Designing a minibinder against a bacterial pterin-4-alpha-carbinolamine dehydratase

The binder covers a largely hydrophobic helix face and the neighboring strand and loop of a putative pterin-4-alpha-carbinolamine dehydratase from bacteria. All structures and binding effects described here come from computation, and none has been measured in a lab.

Target sequence: MQLTEEQINELLRGHPDWARNGDGIERTFEFGSFVAAFGFMSSVALISENLFHHPEWRNVYGTVQIRITDHDAGGISTNDLAWIERVDALL

Starting binder sequence: MELTPGLTLEEKKQEVKEAIDAGIAAVLLKGFSQEQYRRFAIRVFLEMEILTEEEIDEMLDEAFEKQLRKLRARGLKPKFKR

The 82-residue binder lays its first two helices over the target's Phe34, Phe38, Ser42 and Leu46, while its N-terminal loop runs along the target's Asn59, Val60 and Tyr61. Every mutation is in the binder, and each mutant is built from and compared with the current lead, initially the starting design.

The first mutant, G23R with F45L, is predicted to weaken binding sharply. Gly23 in binder helix 1 only grazes the target's Phe38, Gly39 and Ser42, while Phe45 in helix 2 rests against the target's Phe34 and Phe38. The mutant has no reliable pose, so its contacts are unknown. Arginine may not fit where glycine sits, and leucine gives up an aromatic ring, but either could be responsible.

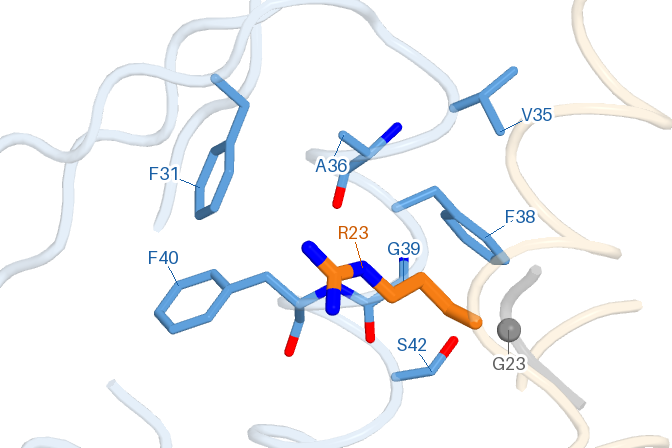
G23R is overlaid on the lead's pose near the target's Phe38, Gly39 and Ser42, with the old side chain gray, the new one orange and target residues blue. Dashes in these pictures mark polar contacts in a single prediction; a bond that most other predictions lack is treated as absent in the text.

E2D with V44T is also predicted to weaken binding greatly, leaving no dependable pose. The binder's Glu2 makes backbone hydrogen bonds to the target's Asn59 and Tyr61 and lies against Val60 and Tyr61. Aspartate keeps the charge but shortens the reach. Threonine matches the shape of Val44 in helix 2, but may be too polar beside the target's Phe38.

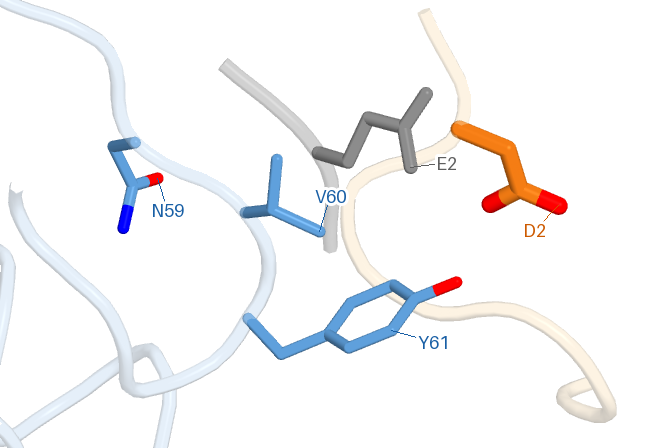
E2D is overlaid on the lead's pose beside the target's Asn59, Val60 and Tyr61.

Combining T4V, P5F and A26M gives much weaker predicted binding and no trustworthy placement. In the binder's loop, Thr4 skims the target's Phe34 and Tyr61, and Pro5 leans on Tyr61. Ala26 in helix 1 sits over the target's Gly39. Losing proline could loosen the loop, and methionine may be too long for so close an approach.

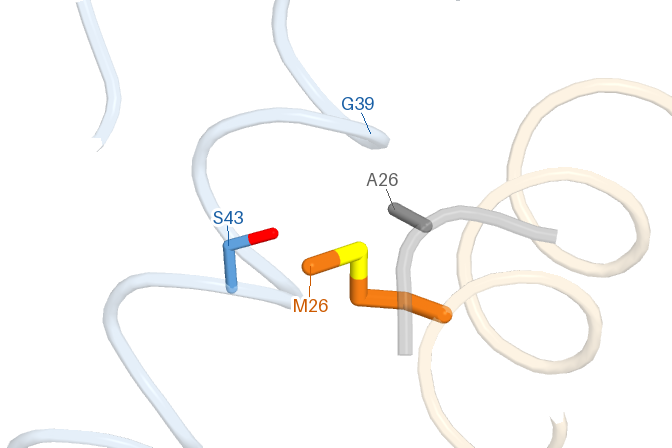
A26M is superimposed on the lead's pose near the target's Gly39 and Ser43.

M1N, E2M and L3M together are predicted to weaken binding severely, and the pose becomes uncertain. They rewrite the binder's tip, where Met1 touches the target's Met41 and Asn59, Glu2 pairs with its backbone, and Leu3 meets Phe34. Methionine at positions 2 and 3 apparently cannot preserve that arrangement when position 1 turns short and polar.

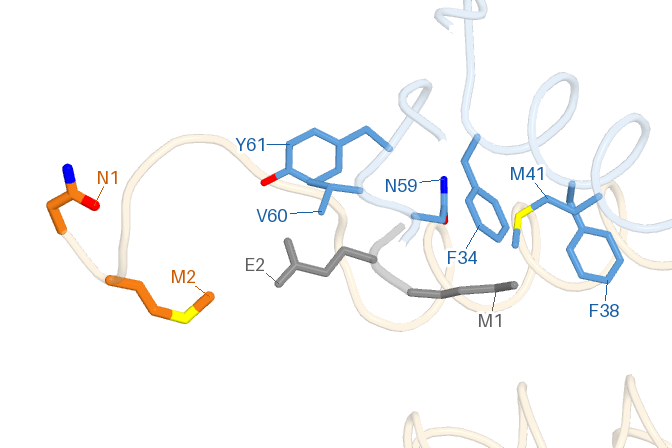
M1N and E2M are overlaid on the lead's pose near the target's Met41, Asn59, Val60 and Tyr61.

With M1L and E18D, predicted binding again weakens steeply and no clear pose emerges. Both are conservative changes, although branched leucine may not follow the binder's Met1 toward the target's Met41 and Asn59. Glu18 in helix 1 hardly reaches the target's Val35, so any cost there might reflect aspartate's poorer helix propensity.

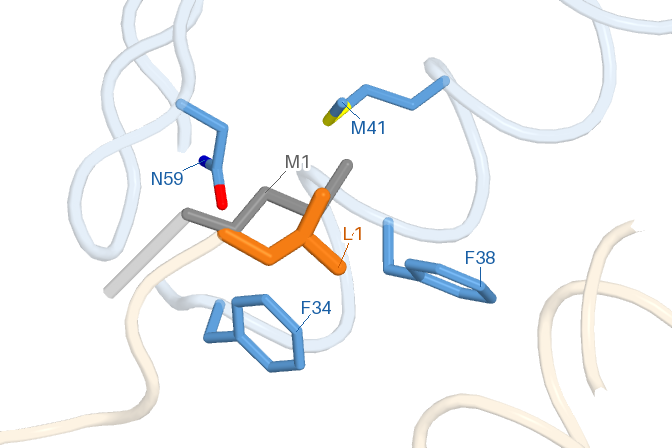
M1L is shown with the target's Phe34, Phe38, Met41 and Asn59.

The mutant carrying E2D, G23N and Y37W is predicted to bind far more weakly, without a settled pose. Tyr37 in binder helix 2 rests on the target's Ser42 and hydrogen bonds to it, and tryptophan is bulkier and lacks the hydroxyl. The mutant also shortens Glu2 in the loop and adds a side chain at Gly23, so the blame cannot be assigned.

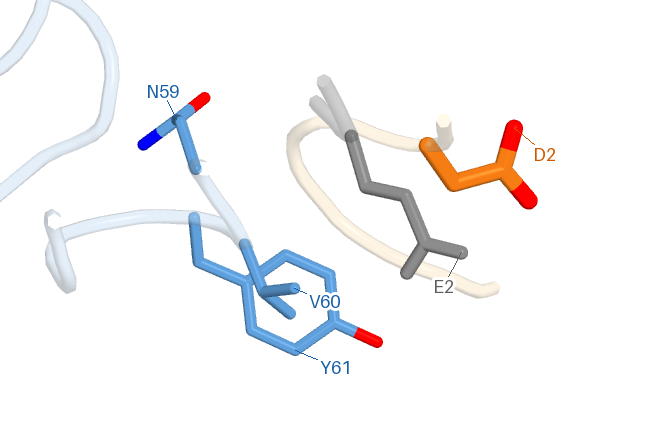
E2D is superimposed on the lead's pose next to the target's Asn59, Val60 and Tyr61.

L3V, P5L and E18P are predicted to weaken binding drastically, and the binder cannot be placed with confidence. Valine has less reach than the binder's Leu3 toward the target's Phe34, and leucine lacks the ring that Pro5 sets against the target's Tyr61. Proline at position 18 also removes a backbone hydrogen bond donor within helix 1, which could bend it.

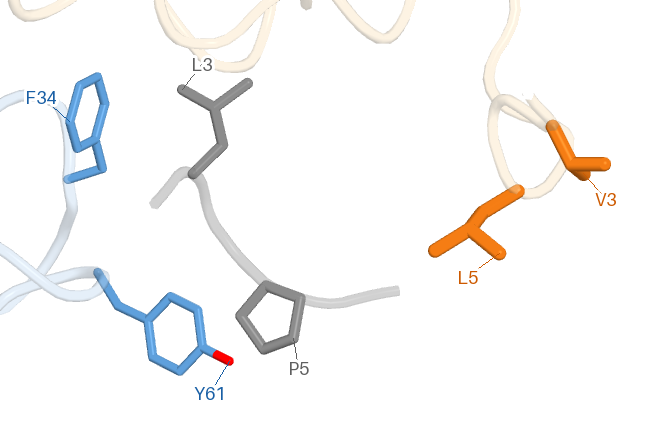
L3V and P5L are overlaid on the lead's pose beside the target's Phe34 and Tyr61.

M1Q, E18D and F40L bring a large predicted weakening and an unresolved pose. Phe40 in binder helix 2 nestles among the target's Phe38, Ser42, Ala45 and Trp57, a space leucine would probably fill less well. The polar replacement for Met1 and the shorter acid in helix 1 may contribute too.

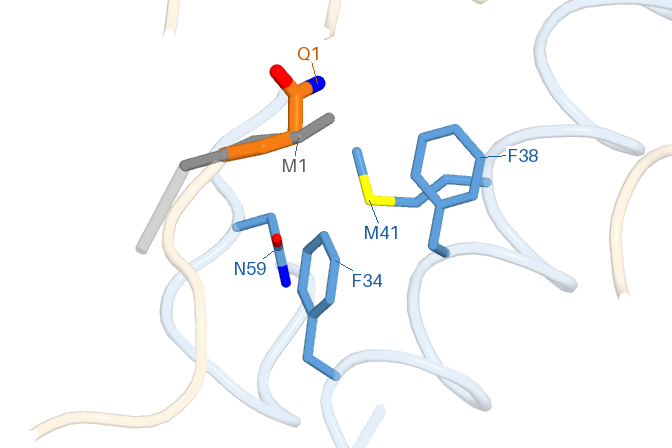
M1Q is shown near the target's Phe34, Phe38, Met41 and Asn59.

A26P, F32Y and E35S are predicted to strengthen binding, and this mutant becomes the current lead. Where the binder's Ala26 sat on the target's Gly39, Pro26 just brushes Ser43. The loop residue Phe32 touched the target's Ala45 and Leu46, and Tyr32 keeps Leu46. Position 35 in helix 2 has no lasting target contact before or after.

Elsewhere, the binder's Glu18 now meets the target's Val35, Tyr37 reaches Phe38, and Phe40 reaches Met41. In exchange, binder Val27 and Lys30 leave the target's Ser42 and Leu46, and Glu2 loses its backbone bond to Asn59. Proline may reshape the end of helix 1 and let the aromatic residues settle in better, though no mutation can be credited alone.

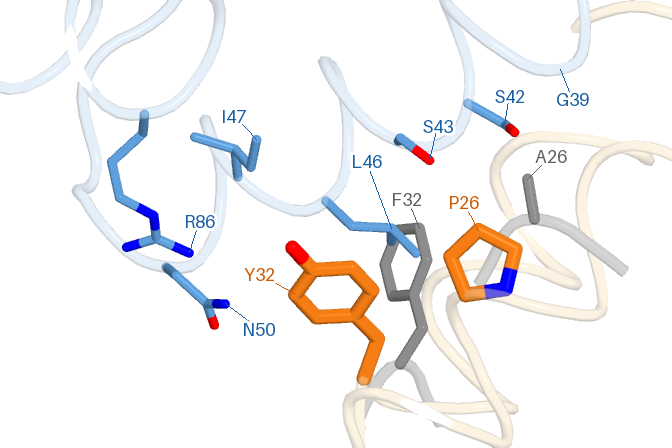
A26P and F32Y are shown with the target's Gly39, Ser42, Ser43 and Leu46.

On this new background, E2S, I20V and Y32L are predicted to weaken binding heavily, with no credible pose. The binder's Glu2 still lies on the target's Val60 and bonds to the Tyr61 backbone. Ile20 in helix 1 grazes the target's Phe38, and Tyr32 covers Leu46. Every replacement is smaller, so lost packing is a plausible cause.

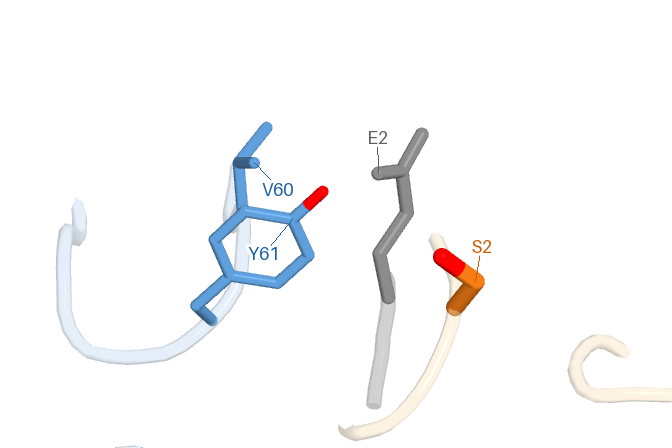
E2S is overlaid on the lead's pose beside the target's Val60 and Tyr61.

Q36R with F40Y is predicted to weaken binding. Arg36 in binder helix 2 touches the target's Glu49 just as glutamine did, and no salt bridge appears despite the opposite charges. Tyr40 keeps the target's Phe38, Ser42 and Ala45 but loses Met41 and Trp57, suggesting that a hydroxyl fits poorly in this nonpolar recess. New contacts from binder Met1 to the target's Phe38 and from Tyr32 to Ser43 do not make up the difference.

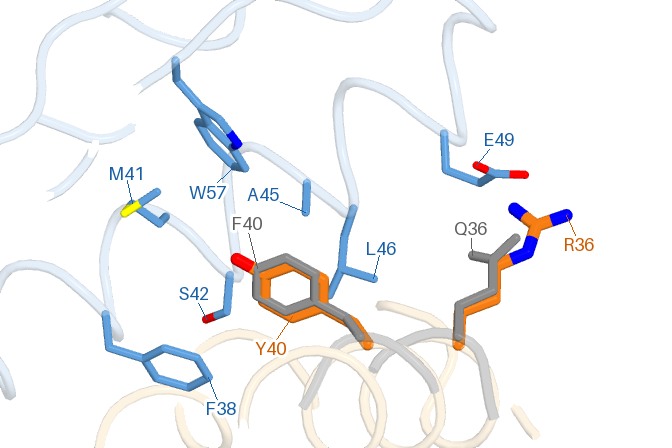
Q36R and F40Y are shown with the target's Phe38, Met41, Ser42, Ala45, Glu49 and Trp57.

For M1Q, E2L and A19K, the prediction is much weaker binding with no reliable pose. Ala19 in binder helix 1 tucks against the target's Phe34, Val35 and Phe38, where a long, charged lysine would probably be crowded and poorly hydrated. The other two mutations alter the tip that lies along the target's Asn59 to Tyr61.

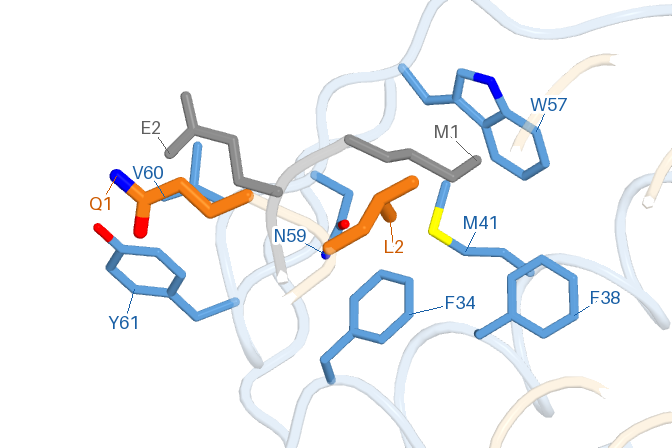
M1Q and E2L are overlaid on the lead's pose near the target's Met41, Asn59, Val60 and Tyr61.

P5W with A22L is predicted to weaken binding markedly, leaving the placement in doubt. The binder's Pro5 rests on the target's Tyr61, and Ala22 in helix 1 lightly touches the target's Val35 and Gly39. Both replacements add hydrophobic bulk, but light contact need not mean spare room, and tryptophan also removes proline's restraint on the loop.

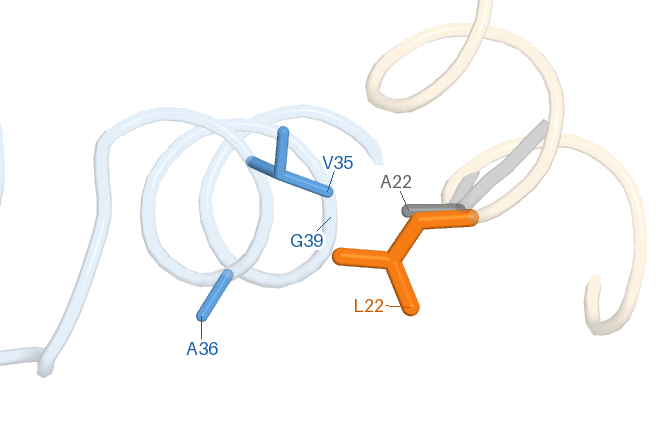
A22L is superimposed on the lead's pose by the target's Val35, Ala36 and Gly39.

Introducing E2K and L3E weakens predicted binding by a wide margin and yields no convincing pose. Lysine reverses the charge of the binder's Glu2 beside the target's Val60 and Tyr61. Glutamate puts a charge where Leu3 met the target's Phe34, and an aromatic face is likely a poor partner for a carboxylate.

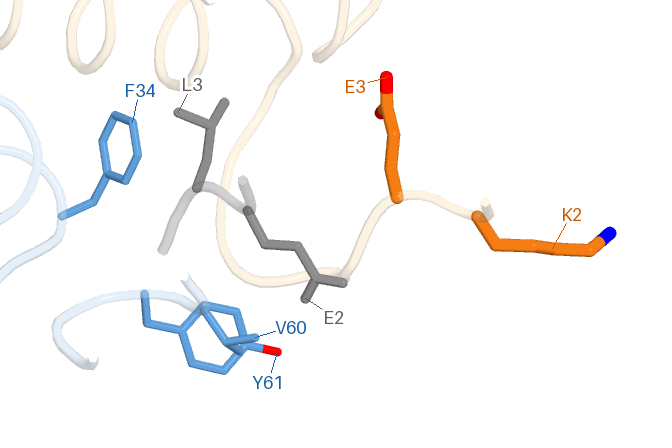
E2K and L3E are overlaid on the lead's pose with the target's Phe34, Val60 and Tyr61.

L3K, F40I and V44Y are predicted to weaken binding profoundly, again without a dependable pose. All three change hydrophobic contacts. Lysine brings charge to the target's Phe34, isoleucine removes the ring lying by its Met41 and Trp57, and tyrosine may overfill the space that the binder's Val44 occupies against Phe38.

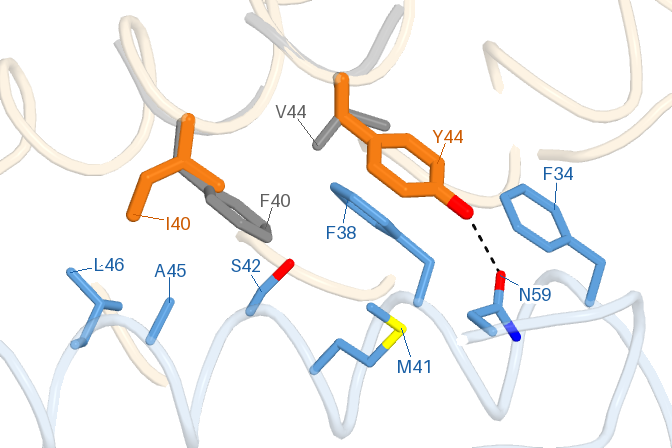
F40I and V44Y are shown among the target's Phe34, Phe38, Met41, Ser42 and Ala45.

Pairing A22F with P26Y leads to far weaker predicted binding and an indeterminate pose. In binder helix 1, Ala22 skims the target's Val35 and Gly39, and Pro26 skims Ser43. Large rings here could prop the helices apart, which would fit the earlier mutants containing A22L or A26M.

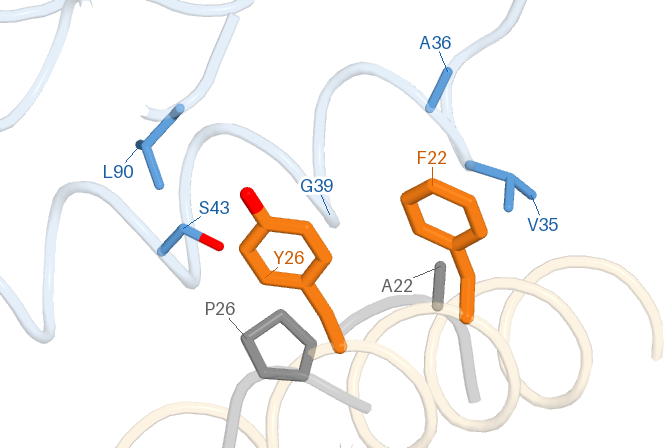
A22F and P26Y are overlaid on the lead's pose near the target's Val35, Gly39 and Ser43.

I24M with D57E is predicted to strengthen binding, making this mutant the current lead. Neither position 24 in binder helix 1 nor position 57 in helix 3 holds a steady target contact, before or after. The binder's Met1 does gain the target's Phe38, but the contacts say little about why. Methionine and glutamate both favor helices and might steady the binder's fold.

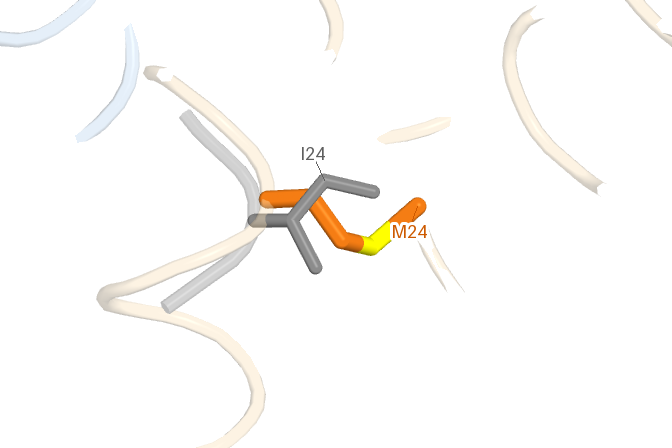
I24M is shown with no target residue close enough to draw.

M1S with E15Q is predicted to weaken binding substantially, and no firm pose remains. The binder's Met1 now spans the target's Phe38, Met41 and Asn59, which serine is probably too short to do. Glu15 in helix 1 lies against the target's Phe34, and glutamine keeps its size while removing its charge.

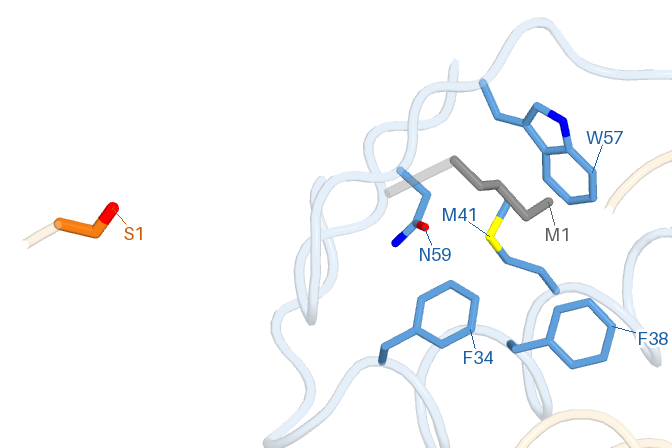
M1S is overlaid on the lead's pose near the target's Phe34, Phe38, Met41 and Asn59.

The best design overall carries A26P, F32Y and E35S together with I24M and D57E. It is predicted to bind far more strongly than the starting design, with a confidently modelled interface.

Final binder sequence: MELTPGLTLEEKKQEVKEAIDAGMAPVLLKGYSQSQYRRFAIRVFLEMEILTEEEIEEMLDEAFEKQLRKLRARGLKPKFKR

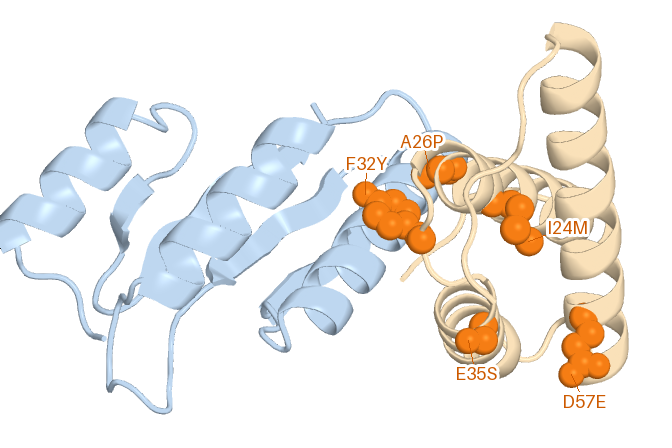
The final complex shows the target in pale blue, the binder in pale orange and the side chains that differ from the start as orange spheres.

For this target, the predictions favor close, mostly nonpolar packing around its Phe34 and Phe38. The binder supplies this with a small Ala19, a compact Val44, and aromatic Tyr37, Phe40 and Phe45, with Phe40 extending to the target's Met41 and Trp57. At the N terminus, the favored arrangement is a long, flexible Met1, Glu2 bonded through its backbone to the target's Tyr61, Leu3 on Phe34 and Pro5 on Tyr61. At the other edge, an aromatic residue at binder position 32 covers the target's Leu46.

The predictions disfavor bulk at binder positions 19, 22, 23 and 26, charge at position 3, and replacements for Met1, Glu2, Pro5 or Phe40, even conservative ones. Since every mutant combines mutations, these preferences are inferences about single positions. Both predicted gains leave the central hydrophobic residues intact and change only the rim or positions away from the target.